The target is the UPF0250 protein HMPREF9952_0191 of Haemophilus pittmaniae, or possibly one domain of it. The binding site is a largely hydrophobic surface formed by helices, neighbouring strands and loops, with charged residues along its margin. The binder is a nanobody, numbered sequentially along its chain. Every structure and outcome described here is computed rather than measured.

Target sequence: MATQQDYEKLKELMEFPTQLTFKVAGVNRENLAQDLISVVQRYVPGDYIPKEKRSSKGSYNSVSIDVLVNNFEQVETLYKELAKVDGVKMVI

Starting nanobody: EVQLVESGGGLVQAGGSLGLSCSASGLTFYLAFMGWYRQAPGKQREFVARILPQGKTDYADTVKGRFTISRDNAKNTVYLQMNSLKPEDTAVYYCSSLTFNKESYWGQGTLVTVSS

The two are predicted to dock like this:
Amino acid sequence: MATQQDYEKLKELMEFPTQLTFKVAGVNRENLAQDLISVVQRYVPGDYIPKEKRSSKGSYNSVSIDVLVNNFEQVETLYKELAKVDGVKMVI
Amino acid sequence: EVQLVESGGGLVQAGGSLGLSCSASGLTFYLAFMGWYRQAPGKQREFVARILPQGKTDYADTVKGRFTISRDNAKNTVYLQMNSLKPEDTAVYYCSSLTFNKESYWGQGTLVTVSS
């Protein structure tokens, strides 16, 4: 079964830099995408163009941001910090 | 909640082929490390194959050249194509995932029986 030992092996196997897509589901609110971009820019400076999609019911948005990450720590940090943005339901 | 559902298990003759799939929901599939493990009766779980978010693959020596892991991010599905099957490949095959927050998840397993 997957364990902490598996996690450390996977850290060794990942190669950087690499392009990863961070997809976030959250409430349909003003500036959700901009707030998510601000978090990404804090840890991985750059220009980002988010892709947004509203749910069919209109109650929430999906925001996708492609990020060129330089190391494993950046991925862990973004995964954790994007989930903390106001209105975010999950990093998907 | 995270769910991993395996399918494709069954009975197959030695030398034959079988494809397994694992449907994932409730997790960040694009960022998940996906894998397959197996457990034969009376034995400990063993690693079979894994595929990283960027697509890099890794295999147990006992299956290299015979098994291929792949993923379809649009379908949130990971696959295991098993060729040149041997009786020692008989086991319950488990889909697994591991995410960057160190959370791991497992499916219920699908039985593969290889007869001689």
């Amino acid at each position: 079964m997957a364990t902490q030992q598996d996690y450390e092996k996977l850290k060794e196997l990942m190669e950087f830099p690499t392009q990863l897509t961070f997809k976030v589901a959250g409430v349909n609110r003003e500036n959700l995408a901009q707030d998510l971009i601000s978090v990404v820019q804090r840890y991985v400076p750059g220009d980002y163009i988010p892709k947004e999609k509203r749910s069919s019911k209109g109650s929430y948005n999906s925001v996708s941001i492609d990020v060129l990450v330089n190391n494993f720590e950046q991925v862990e940090t973004l995964y954790k910090e994007l989930a903390k943005v106001d209105g975010v339901k999950m990093v998907i | 909640e995270v769910q991993l559902v395996e399918s494709g298990g069954g009975l197959v003759q030695a030398g034959g082929s079988l494809g397994l799939s694992c449907s994932a929901s409730g997790l960040t599939f694009y960022l998940a490390f996906m894998g397959w493990y197996r457990q034969a009766p009376g034995k400990q779980r063993e690693f079979v194959a894994r595929i990283l978010p960027q697509g890099k693959t890794d295999y147990a020596d006992t299956v290299k050249g015979r098994f291929t892991i792949s993923r379809d991010n649009a379908k949130n599905t990971v696959y295991l194509q098993m060729n040149s099957l041997k009786p020692e490949d008989t086991a319950v095959y488990y889909c697994s995932s591991l995410t960057f927050n160190k959370e791991s998840y497992w499916g219920q397993g699908t039985l593969v029986t290889v007869s001689s």

In the starting model, the nanobody's CDR1 reaches the target strands and C-terminus, CDR2 lies along target L13, M14 and E15, and CDR3 meets the helices bearing Y7 and Y79. All mutations are in the nanobody.

The first trial combines F33Y, Q54T and F100L, and predicted binding is much weaker. Originally, F33 in CDR1 rests on target L10 and M14, Q54 in CDR2 hydrogen-bonds to the target E15 backbone, and F100 in CDR3 sits among target M14, F72, V75 and Y79. The variant has no reliable pose, and no single mutation can be blamed.

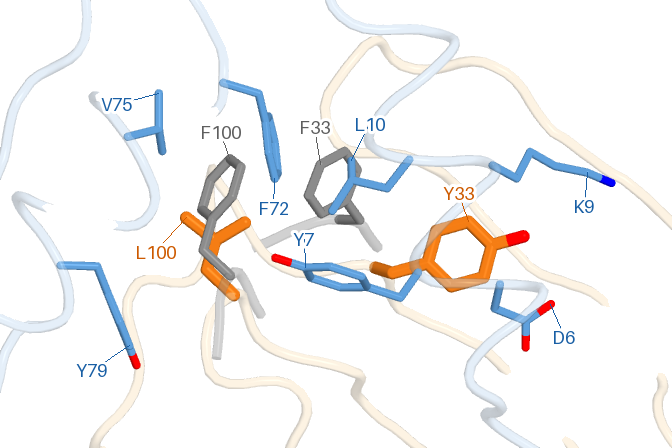
F100L and F33Y near target Y7, L10, F72 and Y79, with old side chains gray, new ones orange and target residues blue. Here and below, any dashes link polar atoms that lie close in one sampled model; the text follows the consensus of the predictions, so the two can differ.

Together, F33V, K56T and D58L are expected to reduce affinity sharply. Valine shortens the hydrophobic side chain at 33, threonine cannot keep the salt bridge from K56 to target E15, and leucine replaces an acid beside target L13. Any of these might matter, but the model finds no dependable arrangement to examine.

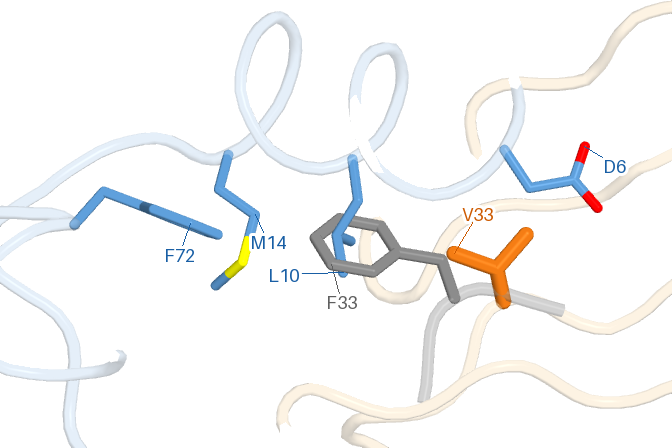
F33V with target D6, L10, M14 and F72.

With F100D alone, the modelled interface deteriorates severely, leaving no trustworthy pose. The phenylalanine occupied a hydrophobic hollow, where a carboxylate would probably shed its water with little compensation.

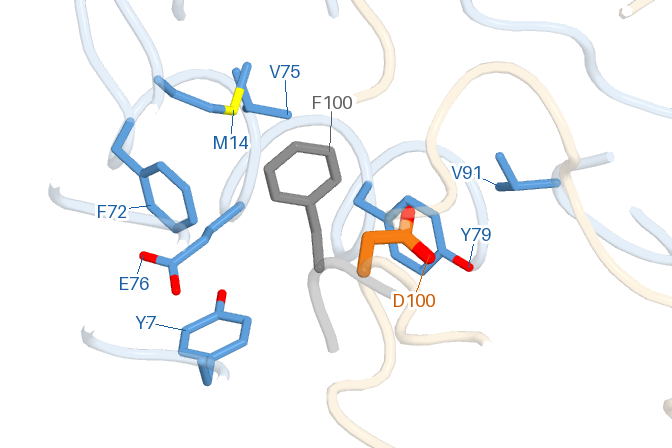
F100D laid onto the earlier design's pose, among target M14, F72, V75 and Y79.

S104A, in CDR3, leaves predicted binding essentially unchanged. Serine has no steady partner, and alanine's new contact with target T3 appears too peripheral to matter. The starting design remains the best so far.

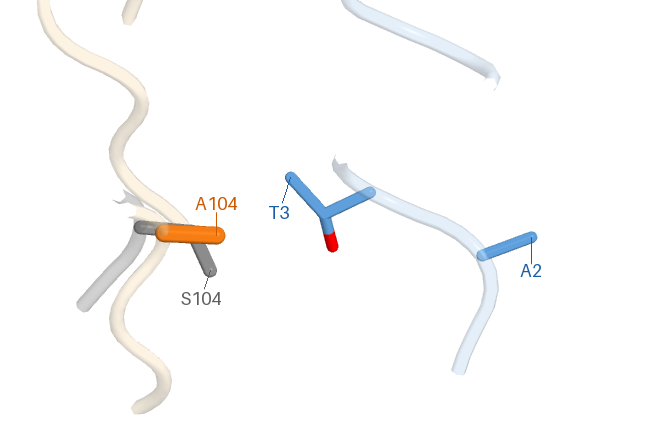
S104A beside target A2 and T3.

The CDR3 mutation T99M is expected to enhance affinity. Threonine only grazes target Y7 and Y79, whereas the longer methionine lies against Y79, plausibly covering more of its ring. Binder S104 also meets target A2. T99M is carried forward.

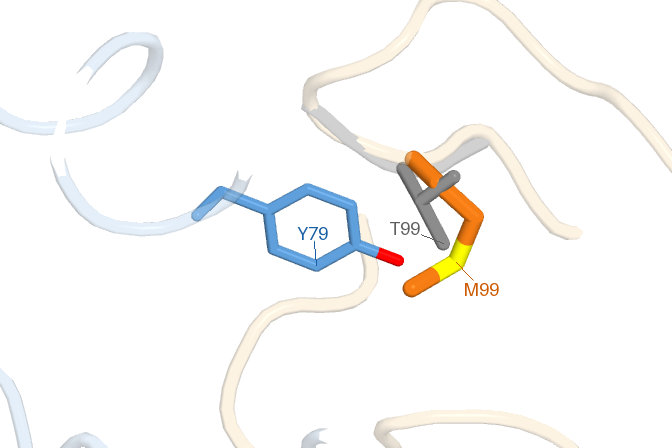
T99M with target Y79.

When Y30K, F33Y and F100P are added, predicted binding is far weaker and the pose uncertain. Lysine replaces a CDR1 ring that lay against the positively charged target K23, and tyrosine brings a hydroxyl toward hydrophobic residues. Proline lacks the amide hydrogen that may support the backbone hydrogen bond from F100 to target Y7. These possible costs cannot be separated.

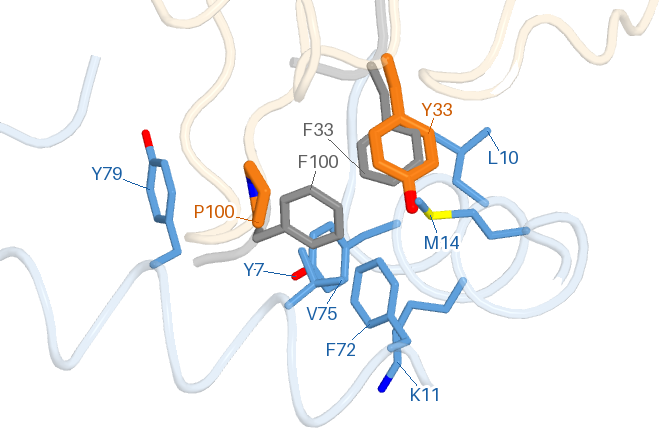
F100P and F33Y near target Y7, L10, M14, F72 and Y79.

The modelled interface deteriorates with F100W. Tryptophan keeps phenylalanine's partners, including the bond to target Y7, and binder Y37 and R50 regain polar contacts with target D6 that the starting design had. Binder T28, however, leaves target Y79. The bulkier ring may fit less comfortably, although the contacts alone do not explain the result.

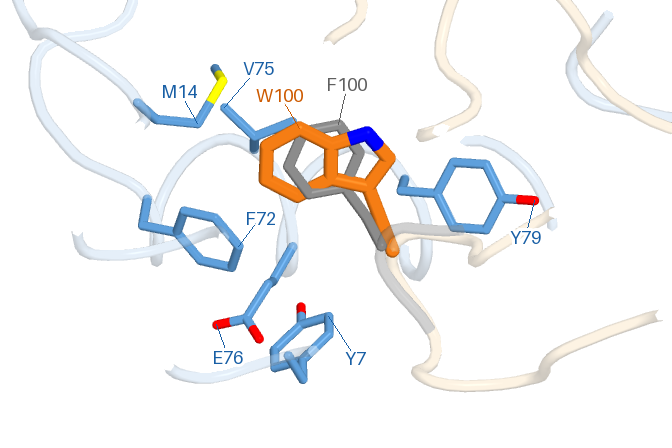
F100W among target Y7, M14, F72, V75 and Y79.

Y30N makes predicted binding stronger. Tyrosine's contact with target K23 gives way to a hydrogen bond from asparagine to the backbone of target T21, a reasonable role for a small amide beside a strand. The D6 contacts return and T28 leaves Y79, but both also happened with F100W, so neither readily explains the gain. Y30N joins T99M in the best design so far.

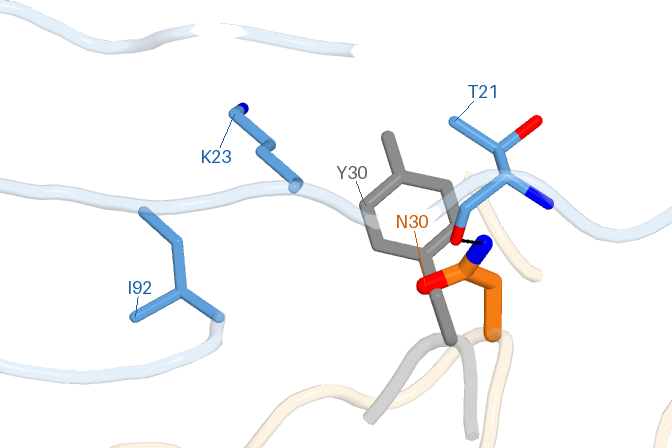
Y30N near target T21, K23 and I92.

In the next trial, F100M is expected to reduce affinity greatly. Methionine still touches target F72, V75 and Y79 but loses M14. Binder Y37 and R50 release target D6, and R50 approaches the like-charged target K9. The flexible side chain may hold the nanobody in a less favorable position.

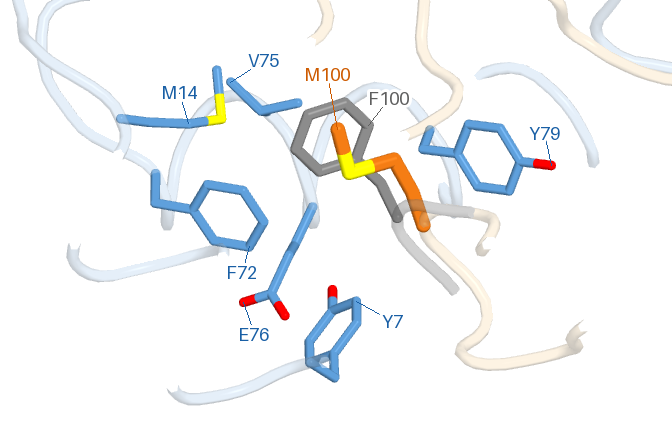
F100M among target Y7, M14, F72, V75 and Y79.

With the reversion M99T, together with F100L and N101D, the modelled interface improves. T99 gives up methionine's contact with target Y79, while D101, in CDR3, keeps asparagine's contact with that residue and adds a hydrogen bond. L100 nestles against target Y7, F72 and Y79, without the earlier backbone bond or the contacts with M14 and V75. Binder P53 now reaches target M14 and T28 returns to Y79, while N30 loses its bond to target T21.

No single mutation can take the credit, but leucine at 100, also present in the first trial, is evidently acceptable in this setting. The best design so far now carries Y30N, F100L and N101D.

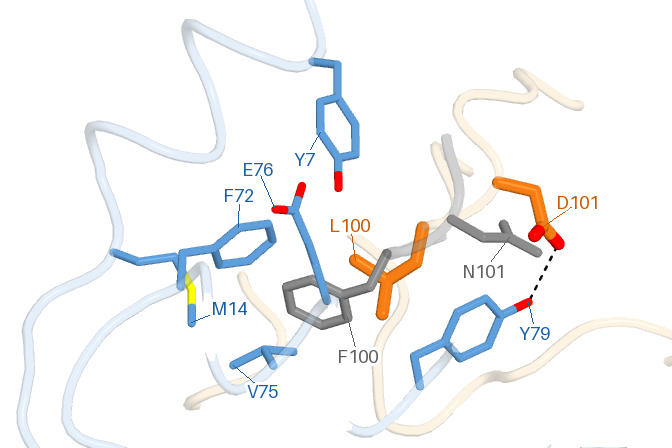
F100L and N101D near target Y7, F72, V75 and Y79.

Predicted binding is much weaker after Q54F. In the current design, glutamine hydrogen-bonds to target T18 and the E15 backbone. Phenylalanine touches target M14, F16, T18 and L20 but can make neither bond, suggesting that added hydrophobic contact is a poor substitute here.

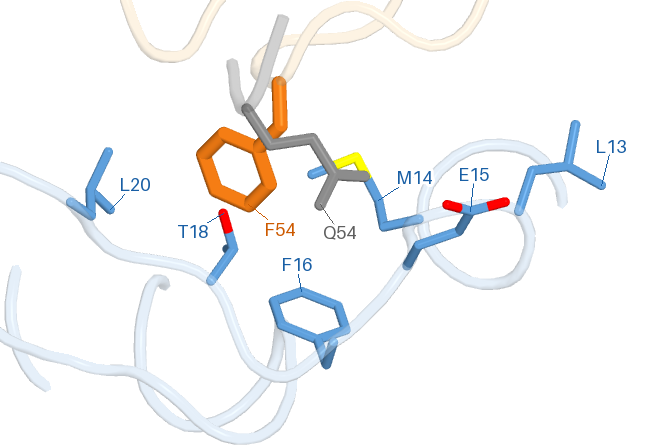
Q54F beside target M14, E15, F16, T18 and L20.

P53Y, in CDR2, causes the modelled interface to deteriorate markedly. Proline touches only target M14, whereas tyrosine extends to L20, F72 and V75. Meanwhile binder Q54 loses its bond to the target E15 backbone, so the large ring, or the loss of proline's rigidity, may displace the loop.

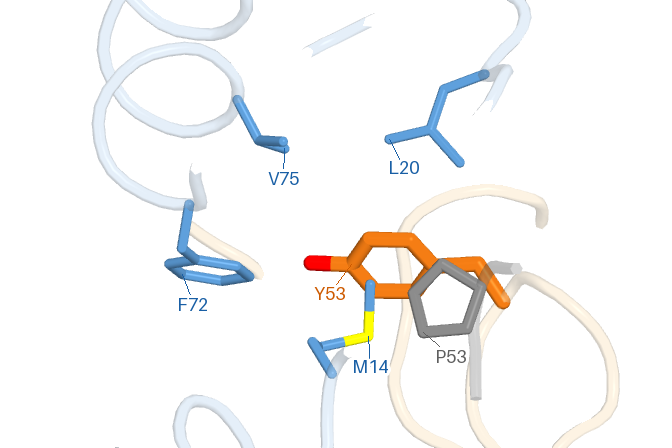
P53Y with target M14, L20, F72 and V75.

F33M has little effect on expected affinity and is not retained. Methionine keeps target L10, loses M14 and F72, and gains D6, while binder N30 recovers its bond to target T21. An aromatic ring seems dispensable here when another sizeable hydrophobic group replaces it.

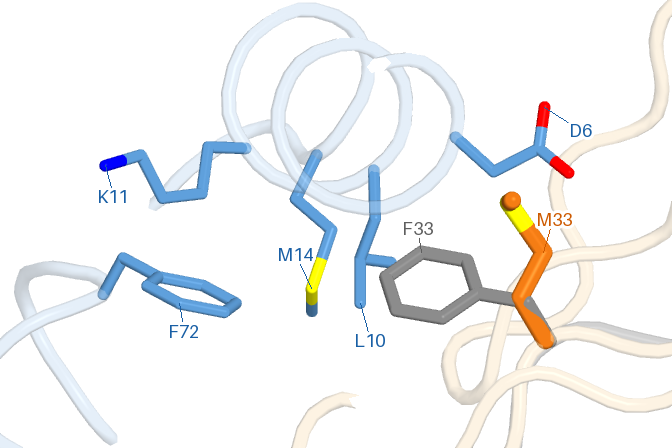
F33M near target D6, L10, M14 and F72.

For L31F, in CDR1, predicted binding is far weaker. Phenylalanine retains leucine's contacts with target L20 and F22 and adds V75. No lost contact accounts for the result, though crowding is a possibility.

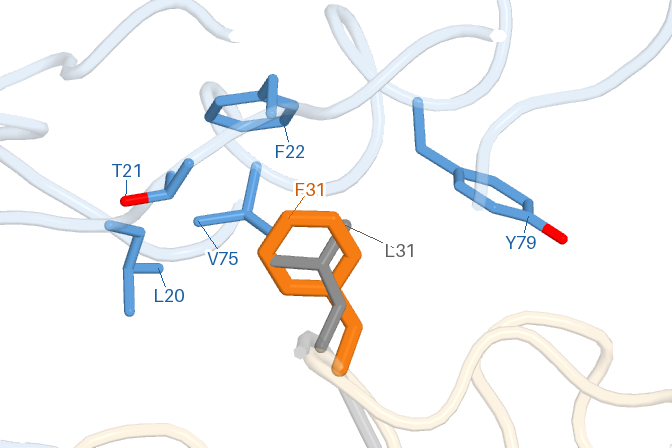
L31F near target L20, F22, V75 and Y79.

The combination of T28A, P53A and L98F is expected to reduce affinity. A28 still touches target V91 and I92, but loses threonine's contact with Y79 and its hydrogen bond to the V91 backbone. A53 only brushes target M14 and L20. In CDR3, F98 keeps leucine's contacts with target D6, Y7 and L10 and adds A2. The losses at the alanines are plausible causes, but none of the mutations is tested alone.

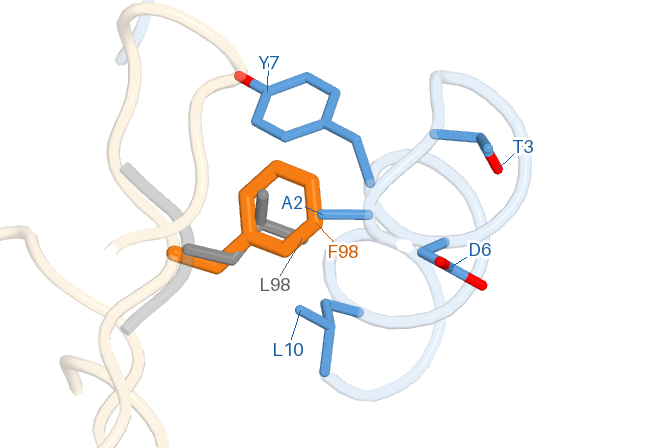
L98F beside target A2, D6, Y7 and L10.

With Q54Y, the modelled interface deteriorates sharply. Tyrosine touches target M14, E15 and T18 and preserves a hydrogen bond to the E15 backbone, but not the one to T18. Both aromatic replacements lose that bond, which suggests that glutamine's slender shape and amide group suit this spot.

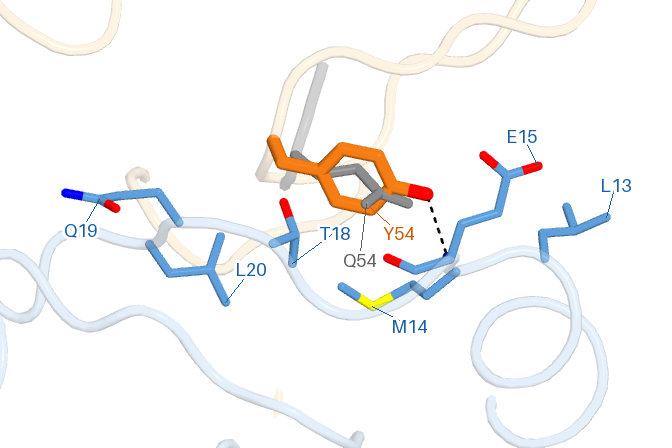
Q54Y beside target M14, E15 and T18.

S104G leaves predicted binding about the same and is not kept. Glycine scarcely reaches target A2, where serine had no stable contact. As with alanine, the result suggests that this position contributes little.

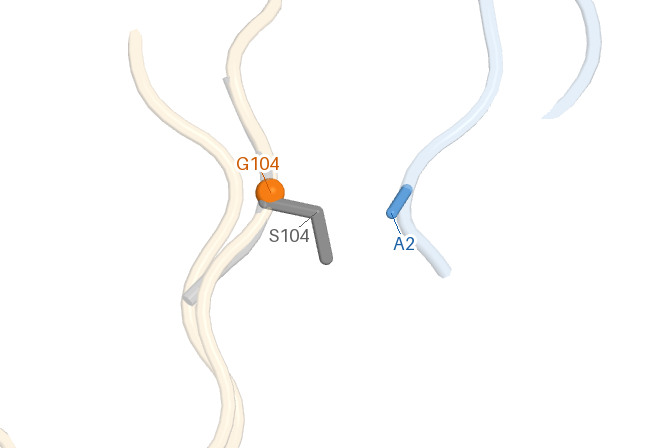
S104G near target A2.

The best design overall carries Y30N, F100L and N101D. Its interface is modelled with confidence, and its predicted binding is much stronger than that of the starting nanobody.

Final nanobody: EVQLVESGGGLVQAGGSLGLSCSASGLTFNLAFMGWYRQAPGKQREFVARILPQGKTDYADTVKGRFTISRDNAKNTVYLQMNSLKPEDTAVYYCSSLTLDKESYWGQGTLVTVSS

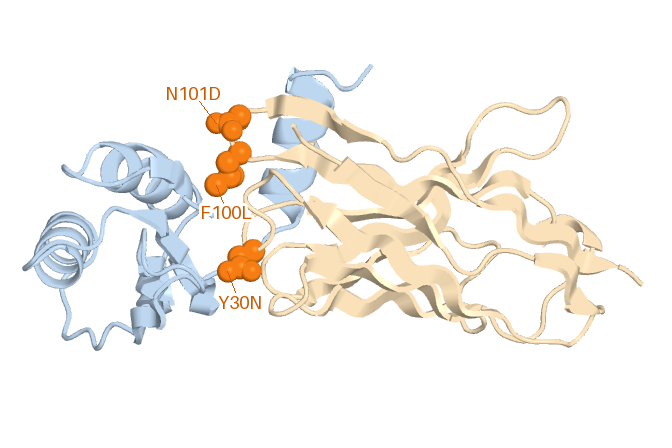
The final complex, with the target pale blue, the binder pale orange and side chains that differ from the start shown as orange spheres.

For this target, the predictions favor a hydrophobic centre built from moderately sized side chains. Binder L31 covers target L20 and F22, F33 or methionine covers L10, and L98 lies along D6, Y7 and L10. Position 100 faces target F72 and Y79 and suits phenylalanine or, alongside T99 and D101, leucine. In CDR2, L52 and the compact P53 meet target M14.

Around this centre, the models favor well-placed polar groups: binder T28 at the target V91 backbone, Q54 at T18 and the E15 backbone, K56 at E15, and D101 at Y79, although only Q54 is tested alone. Asparagine is preferred to tyrosine at 30, even though its hydrogen bond does not persist, and position 104 tolerates the small residues tried. The predictions argue against aspartate, methionine or tryptophan at 100, and against aromatic replacements at 31, 53 and 54, where touching more of the target does not bring stronger predicted binding.